Biochemist: The target is a SpoVG family septation protein from Planctomycetota: MIDLTDLRFTSAPPHLRASGLLGWVRFVTLDGLVIDGVGVRRTREGIFALSFPERTSRDGTRHAIVRPVDDRTRREIEDAVFDALDIDPEEVQP

The starting nanobody, numbered sequentially along the chain, is: QVQLVESGGGLVQVGGSLRLSCVVSGSPVSNLETGWYRQAPGKRREMVADITSGGSITYAGSVKGRFTISRDNAKKTSYLQMNNVKPEDTGVYYCRLLLVRDYWGQGTQVTVSS

The two are predicted to dock like this:
């Protein structure tokens, strides 16, 4: 799935961390794609989720640049990333 | 579980040198953002040096030119090279890691003697 030996984390500045955006991860897929700019978010209730990079069209509609193909794949990526970041897996977003 | 272990503290003469190390365990993240802080008796803990995940370095004005922060990402280790030490450098030195939360080591005592 992802190559944890290449996992990198960039901390967000304090004002963004206060709003729940803790930083971004960069990882490499087994097929050699670098996926960068994946946000690590935490709700006030301690639930963590990955936010995959998006662009916003003129009408305000958000479009993913890259995303997991399905919910199972999303959970697998989140489990691996959150474990690497020392996040309790019971706190991940469903 | 992330843990930080500092080492290298001790007694050093004014004008001497000392190297502190901080080993991070419990995370495979390769570009760890670490920093060194110190606390003298009766004073607040203050930042000494910081190295971001991208490698940018910041120093407190009181140590700039005398101390050097560095890291070895393969060993998950942050270093603080202390040169030309002064009595005001005396204190407990703490390693800090910023990941999804702050982590702190137990601290290592540095005592500068004349």
């Amino acid at each position: 799935m992802i190559d944890l030996t290449d996992l990198r984390f960039t901390s967000a500045p304090p004002h963004l961390r206060a709003s729940g955006l803790l930083g971004w991860v960069r990882f490499v897929t087994l097929d050699g794609l670098v996926i960068d700019g994946v946000g690590v978010r935490r709700t006030r209730e301690g639930i963590f989720a990955l936010s995959f990079p998006e662009r916003t069209s003129r009408d305000g509609t958000r479009h993913a640049i890259v995303r997991p193909v399905d919910d199972r794949t999303r959970r697998e990526i989140e489990d691996a990333v959150f474990d690497a970041l020392d996040i309790d897996p019971e706190e991940v977003q469903p | 579980q992330v843990q930080l272990v500092e080492s290298g503290g001790g007694l050093v003469q004014v004008g001497g040198s000392l190297r502190l190390s901080c080993v991070v365990s419990g995370s495979p993240v390769s570009n760890l953002e670490t920093g060194w802080y110190r606390q003298a008796p009766g004073k607040r803990r203050e930042m000494v040096a910081d190295i971001t995940s991208g490698g940018s370095i910041t120093y407190a004005g009181s140590v700039k030119g005398r101390f050097t922060i560095s890291r070895d990402n393969a060993k998950k280790t942050s270093y603080l090279q202390m040169n030309n030490v002064k009595p005001e450098d005396t204190g407990v030195y703490y390693c800090r890691l910023l990941l999804v939360r702050d982590y702190w080591g137990q601290g290592t005592q540095v005592t500068v003697s004349s």

Structural biologist: Every structure and binding outcome here is computed from a modelled interface, not measured.

Biochemist: In the model, does the mutant with P28K and V29I tighten or loosen the complex?

Structural biologist: It tightens the modelled complex and becomes the running best. In CDR1, K28 rests against target A84 as proline did. V29 only grazed target L7, R8, F9, A84 and L85, whereas the longer I29 nestles against them. Binder V100 also gains target F48, while binder E33 loses its hydrogen bond to target S11 and binder R101 its salt bridge to target D86. Better filling of a largely hydrophobic patch may explain the gain, though neither substitution is isolated.

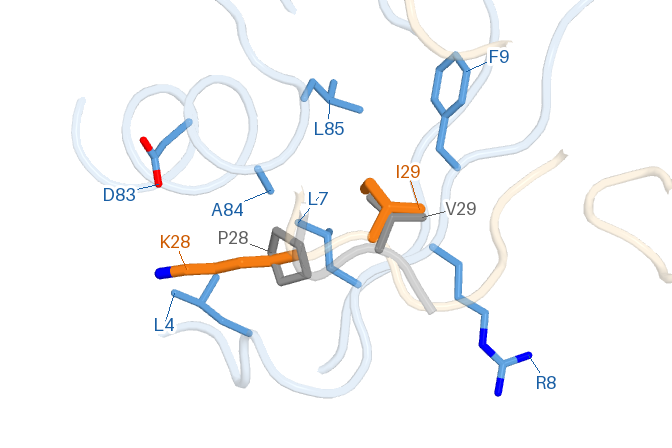
P28K and V29I near target L7, R8, F9, A84 and L85, with old side chains gray, new ones orange and target residues blue. These views use one predicted model apiece and draw its polar contacts as dashes; some don't hold up in repeat predictions, and the text doesn't count them.

Biochemist: Statement: L99M with R101V would impair recognition of the target. True?

Structural biologist: True, predicted recognition is severely impaired. In CDR3, L99 touched target F9 and L85, and its backbone bonded to target R17. R101 hydrogen-bonded to the target's D86 backbone and paired with its E91. The mutant has no reliable pose. Valine cannot replace arginine's polar contacts, but methionine may share the blame.

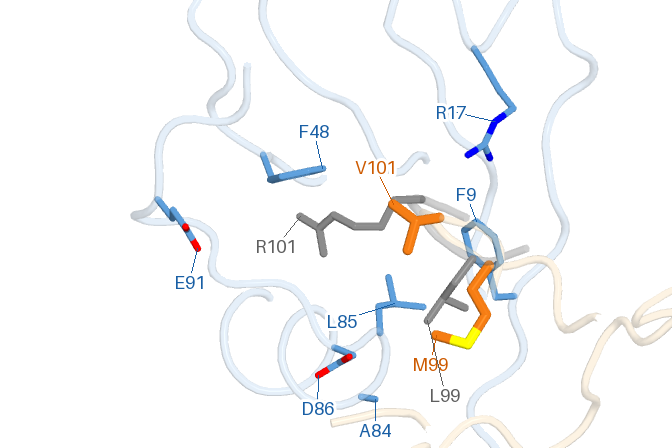
L99M and R101V near target F9, R17, L85, D86 and E91.

Biochemist: Claim: S30Y binds better than the running best. Agree or disagree?

Structural biologist: Agree, it is predicted to bind better, and we keep it. This CDR1 position retains its backbone-to-backbone hydrogen bond with target L7. Serine's additional bond to that backbone goes, but tyrosine lies against target R8. An aromatic ring makes a broad surface for arginine, which plausibly outweighs the loss.

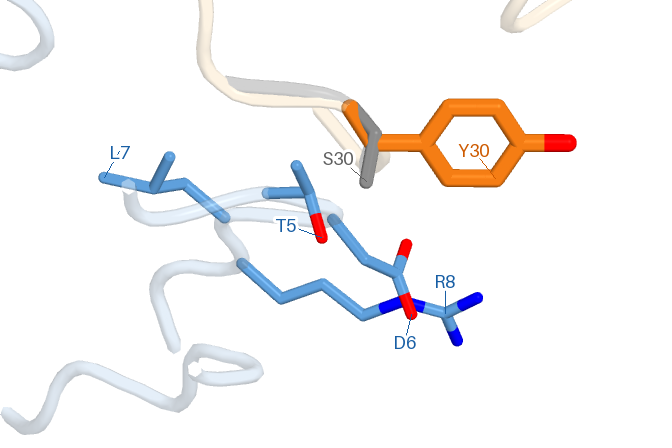
S30Y beside target L7 and R8.

Biochemist: What is the expected outcome of I57T?

Structural biologist: Binding is likely improved, and this becomes the running best. Neither isoleucine nor threonine at this CDR2 position touches the target steadily, so the contacts do not explain the gain.

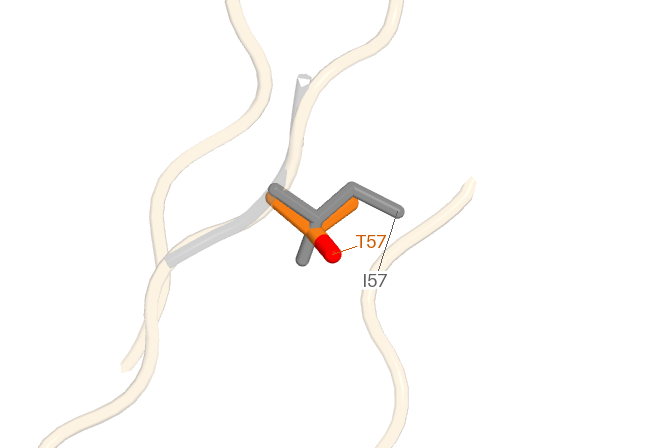
I57T, with no target residue close enough to draw.

Biochemist: What does S27T do to affinity?

Structural biologist: It leaves predicted affinity about the same, so S27 stays. Either hydroxyl-bearing residue in this CDR1 spot hydrogen-bonds to the backbone of target A84. Binder K28 loses its contact with target A84 and binder L99 with target L85, apparently at little cost.

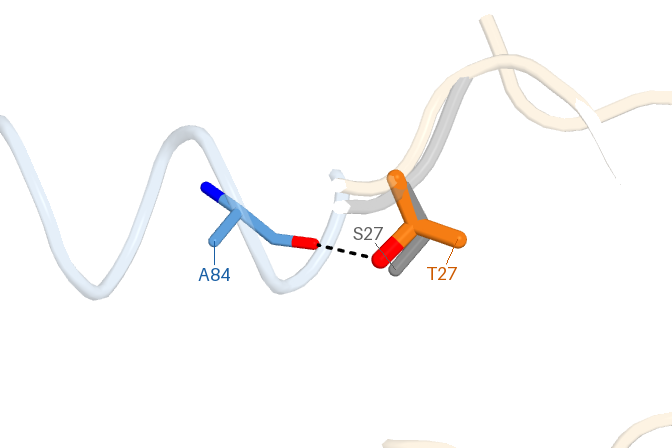
S27T beside target A84.

Biochemist: Does I29V with R101G tighten or loosen the modelled complex?

Structural biologist: It loosens it greatly in the model, leaving no trustworthy pose. Valine shortens the side chain that filled the patch around target F9, and glycine removes the one that reached target E91. The starting design had a pose with V29, so I suspect the loss of arginine contributes.

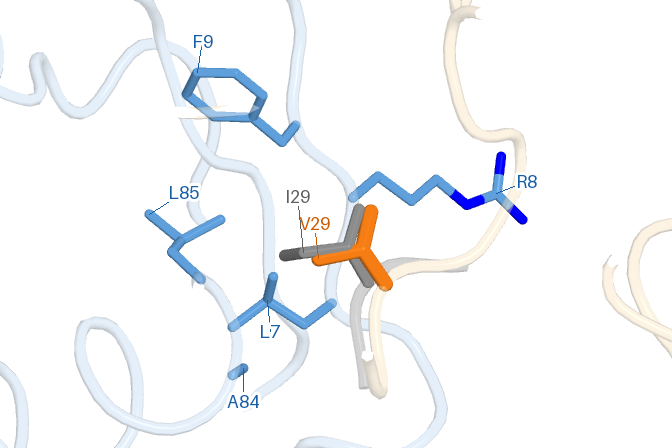
I29V near target L7, R8, F9, A84 and L85.

Biochemist: Would T34A with G54D impair recognition?

Structural biologist: Yes, predicted recognition falls sharply. Neither position 34 in CDR1 nor 54 in CDR2 has a steady target contact, before or after. Binder E33 and S53 even gain hydrogen bonds to target S11 and T10 respectively, so the contacts leave the drop unexplained.

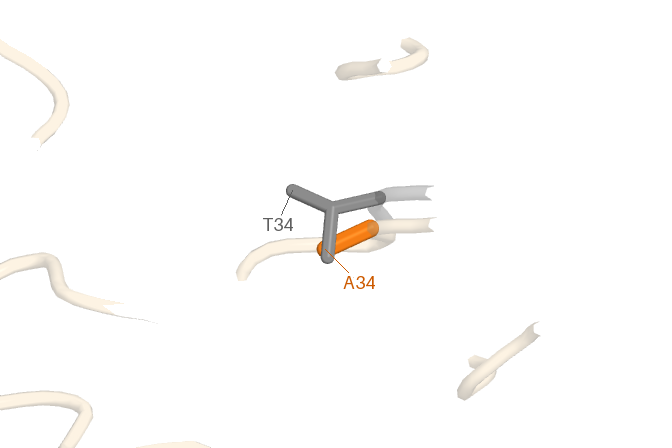
T34A, with no target residue near enough to show.

Biochemist: Suppose I claim that I29V with S56T beats the running best. Do you agree?

Structural biologist: I disagree; it is predicted to bind far worse. V29 keeps target R8 and F9 but lets go of L7, A84 and L85. Binder V100 loses target F48, and binder R101 switches from target E91 to D86. Position 56 in CDR2 has no steady contact either way. An underfilled patch at position 29 is the likelier cause, though the pair prevents certainty.

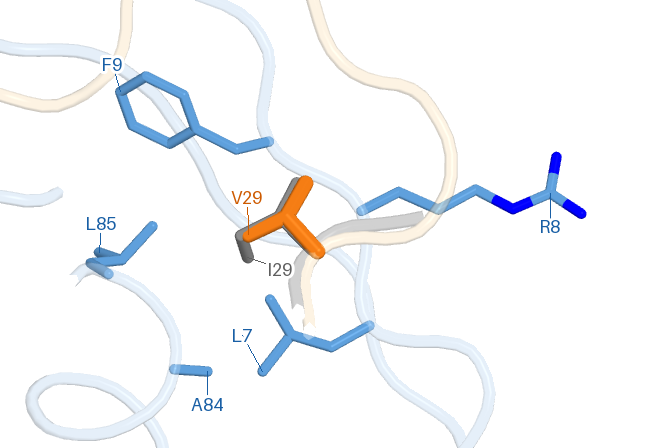
I29V facing target L7, R8, F9, A84 and L85.

Biochemist: What do you expect from L98H with V100F?

Structural biologist: Binding is likely much impaired. In CDR3, L98 lay against target S11 and R17, while histidine only hydrogen-bonds to S11. F100 keeps valine's backbone bond to target R17 and its contacts with F48 and I87, but loses L22 and L85. Binder R101 also loses its bond to the target's D86 backbone. The ring may fit this hydrophobic pocket poorly, although either substitution could be responsible.

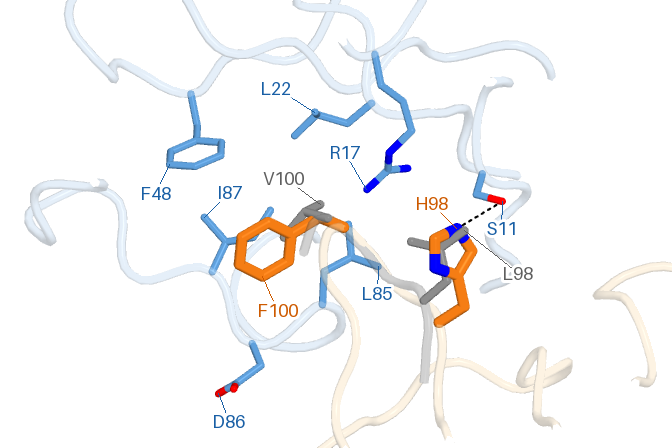
L98H and V100F among target S11, R17, L22, F48, L85 and I87.

Biochemist: How does T52N affect affinity?

Structural biologist: Predicted affinity is essentially unchanged, and T52 stays. Neither residue at this CDR2 position contacts the target steadily. Binder E33 gains a hydrogen bond to the backbone of target S11, and binder S53 one to target T10, without evident benefit.

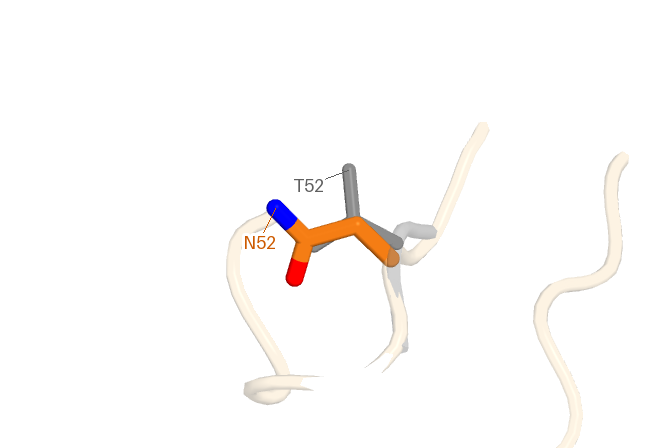
T52N, with no target residue in drawing range.

Biochemist: Is the modelled complex tighter or looser with L99F?

Structural biologist: The modelled complex is much looser. Like leucine, phenylalanine touches target F9 and L85 and keeps the backbone bond to target R17. Binder V100 gains target F9, but binder Y103 no longer rests against target D86. Perhaps the larger ring shifts CDR3, though such similar contacts hardly explain so large a loss.

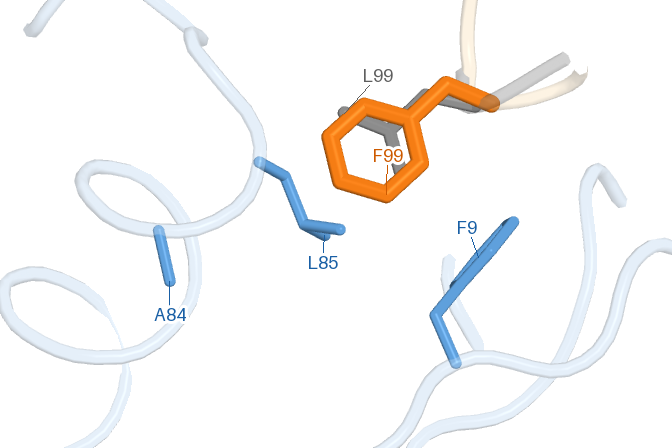
L99F beside target F9, A84 and L85.

Biochemist: Statement: I29H with Y30H would impair recognition. True?

Structural biologist: True, predicted recognition suffers badly, and no dependable pose emerges. I29 filled the patch between the target's F9 strand and L85 helix, while Y30 lay against target R8. Polar histidine probably suits that patch poorly, and it offers arginine a smaller ring, but these effects cannot be separated.

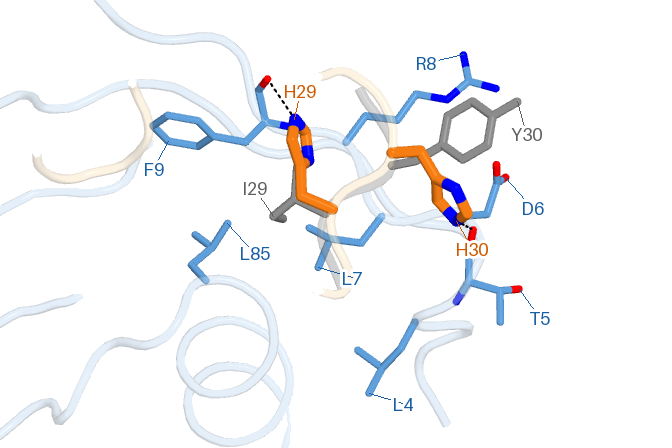
I29H and Y30H near target L7, R8, F9 and L85.

Biochemist: Claim: T34A alone is a better binder than the running best. Agree?

Structural biologist: No, it is predicted to bind far worse. Neither side chain steadily touches the target, and binder S53 again gains a hydrogen bond to target T10. This substitution alone could account for the earlier loss alongside G54D. Threonine may support the shape of CDR1, but the contacts cannot tell us.

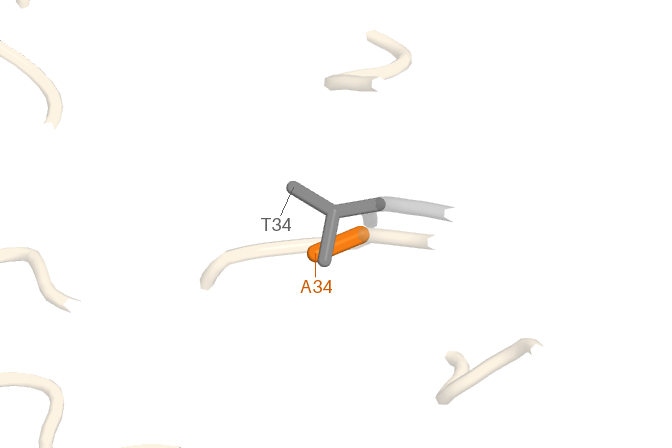
T34A, with no target residue close enough to appear.

Biochemist: What is the expected outcome of Y103R?

Structural biologist: Binding is likely far weaker. At the end of CDR3, tyrosine both hydrogen-bonded to target D86 and lay against it. Arginine forms a salt bridge instead, and binder K28 moves from target A84 to L4. Charge pairing apparently cannot replace the fit of the ring and its hydroxyl.

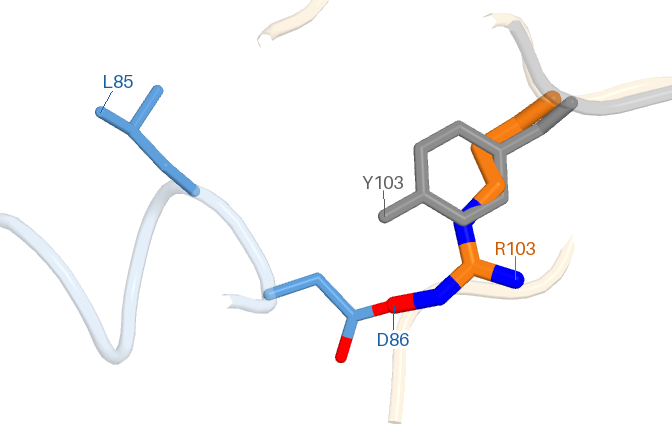
Y103R near target L85 and D86.

Biochemist: And what does Y103W do to affinity?

Structural biologist: It greatly reduces predicted affinity. Tryptophan still lies against target D86 but makes no hydrogen bond to it, and binder R101 loses its bond to that residue's backbone. Together with the arginine mutant, this suggests the position needs both packing and hydrogen bonding, which tyrosine supplies.

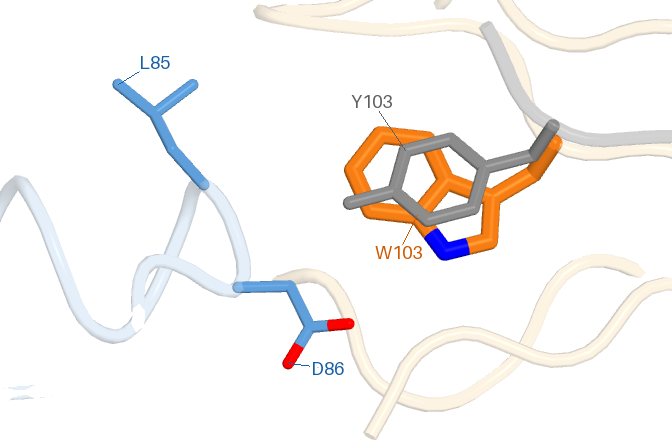
Y103W near target L85 and D86.

Biochemist: In the model, does I29V with L98N tighten or loosen the complex?

Structural biologist: It loosens the modelled complex greatly. V29 retains only target F9. N98 hydrogen-bonds to target S11 but gives up leucine's packing against S11 and R17, as histidine did. Binder V100 trades target F48 for F9, and binder R101 trades target E91 for D86. Lost nonpolar contact at both substituted positions is a plausible cause.

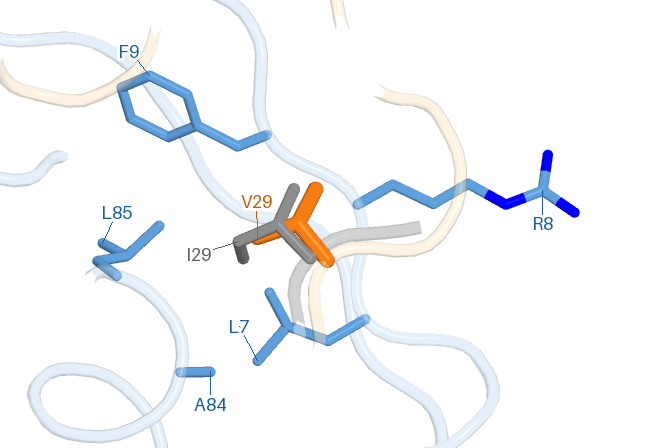
I29V against target L7, R8, F9, A84 and L85.

Biochemist: Which design is best overall?

Structural biologist: The one carrying P28K, V29I, S30Y and I57T. It is predicted to bind far better than the start, with a confidently modelled interface: QVQLVESGGGLVQVGGSLRLSCVVSGSKIYNLETGWYRQAPGKRREMVADITSGGSTTYAGSVKGRFTISRDNAKKTSYLQMNNVKPEDTGVYYCRLLLVRDYWGQGTQVTVSS

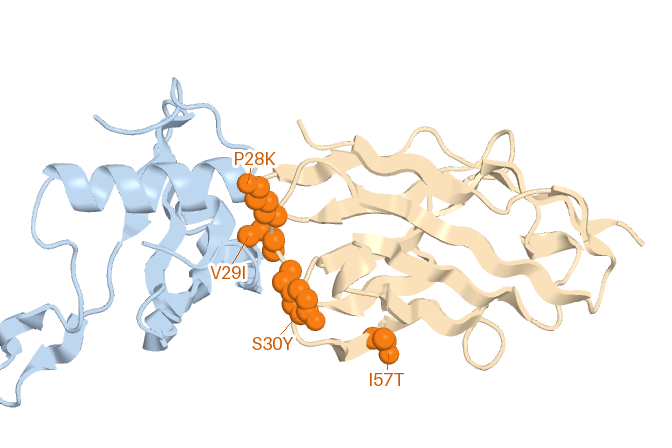
The whole final complex, with the target pale blue, the binder pale orange and side chains that differ from the start as orange spheres.

Biochemist: What does this target want from a binder?

Structural biologist: The predictions favor an interface carried by CDR1 and CDR3. In CDR1, they favor isoleucine at 29 to fill the patch around target L7, F9, A84 and L85, and tyrosine at 30 against target R8. Serine or threonine at 27 bonds to the target's A84 backbone, and binder N31 bonds to that of F9.

In CDR3, they favor aliphatic side chains: L98 against target S11 and R17, L99 against target F9 and L85, and V100 among target L22, F48, L85 and I87. Binder R101 and Y103 hold the acidic loop containing target D86 and E91. Away from the interface, threonine is favored at binder positions 34 and 57, for reasons the contacts do not reveal.

The predictions argue against alanine at 34, phenylalanine at 99, and arginine or tryptophan at 103. On the weaker evidence of paired substitutions, they also discourage valine or histidine at 29, polar residues at 98, a large ring at 100 and removing R101. Extra hydrogen bonds to target T10 or S11 bring no predicted gain in these mutants, so preserving close packing looks more valuable.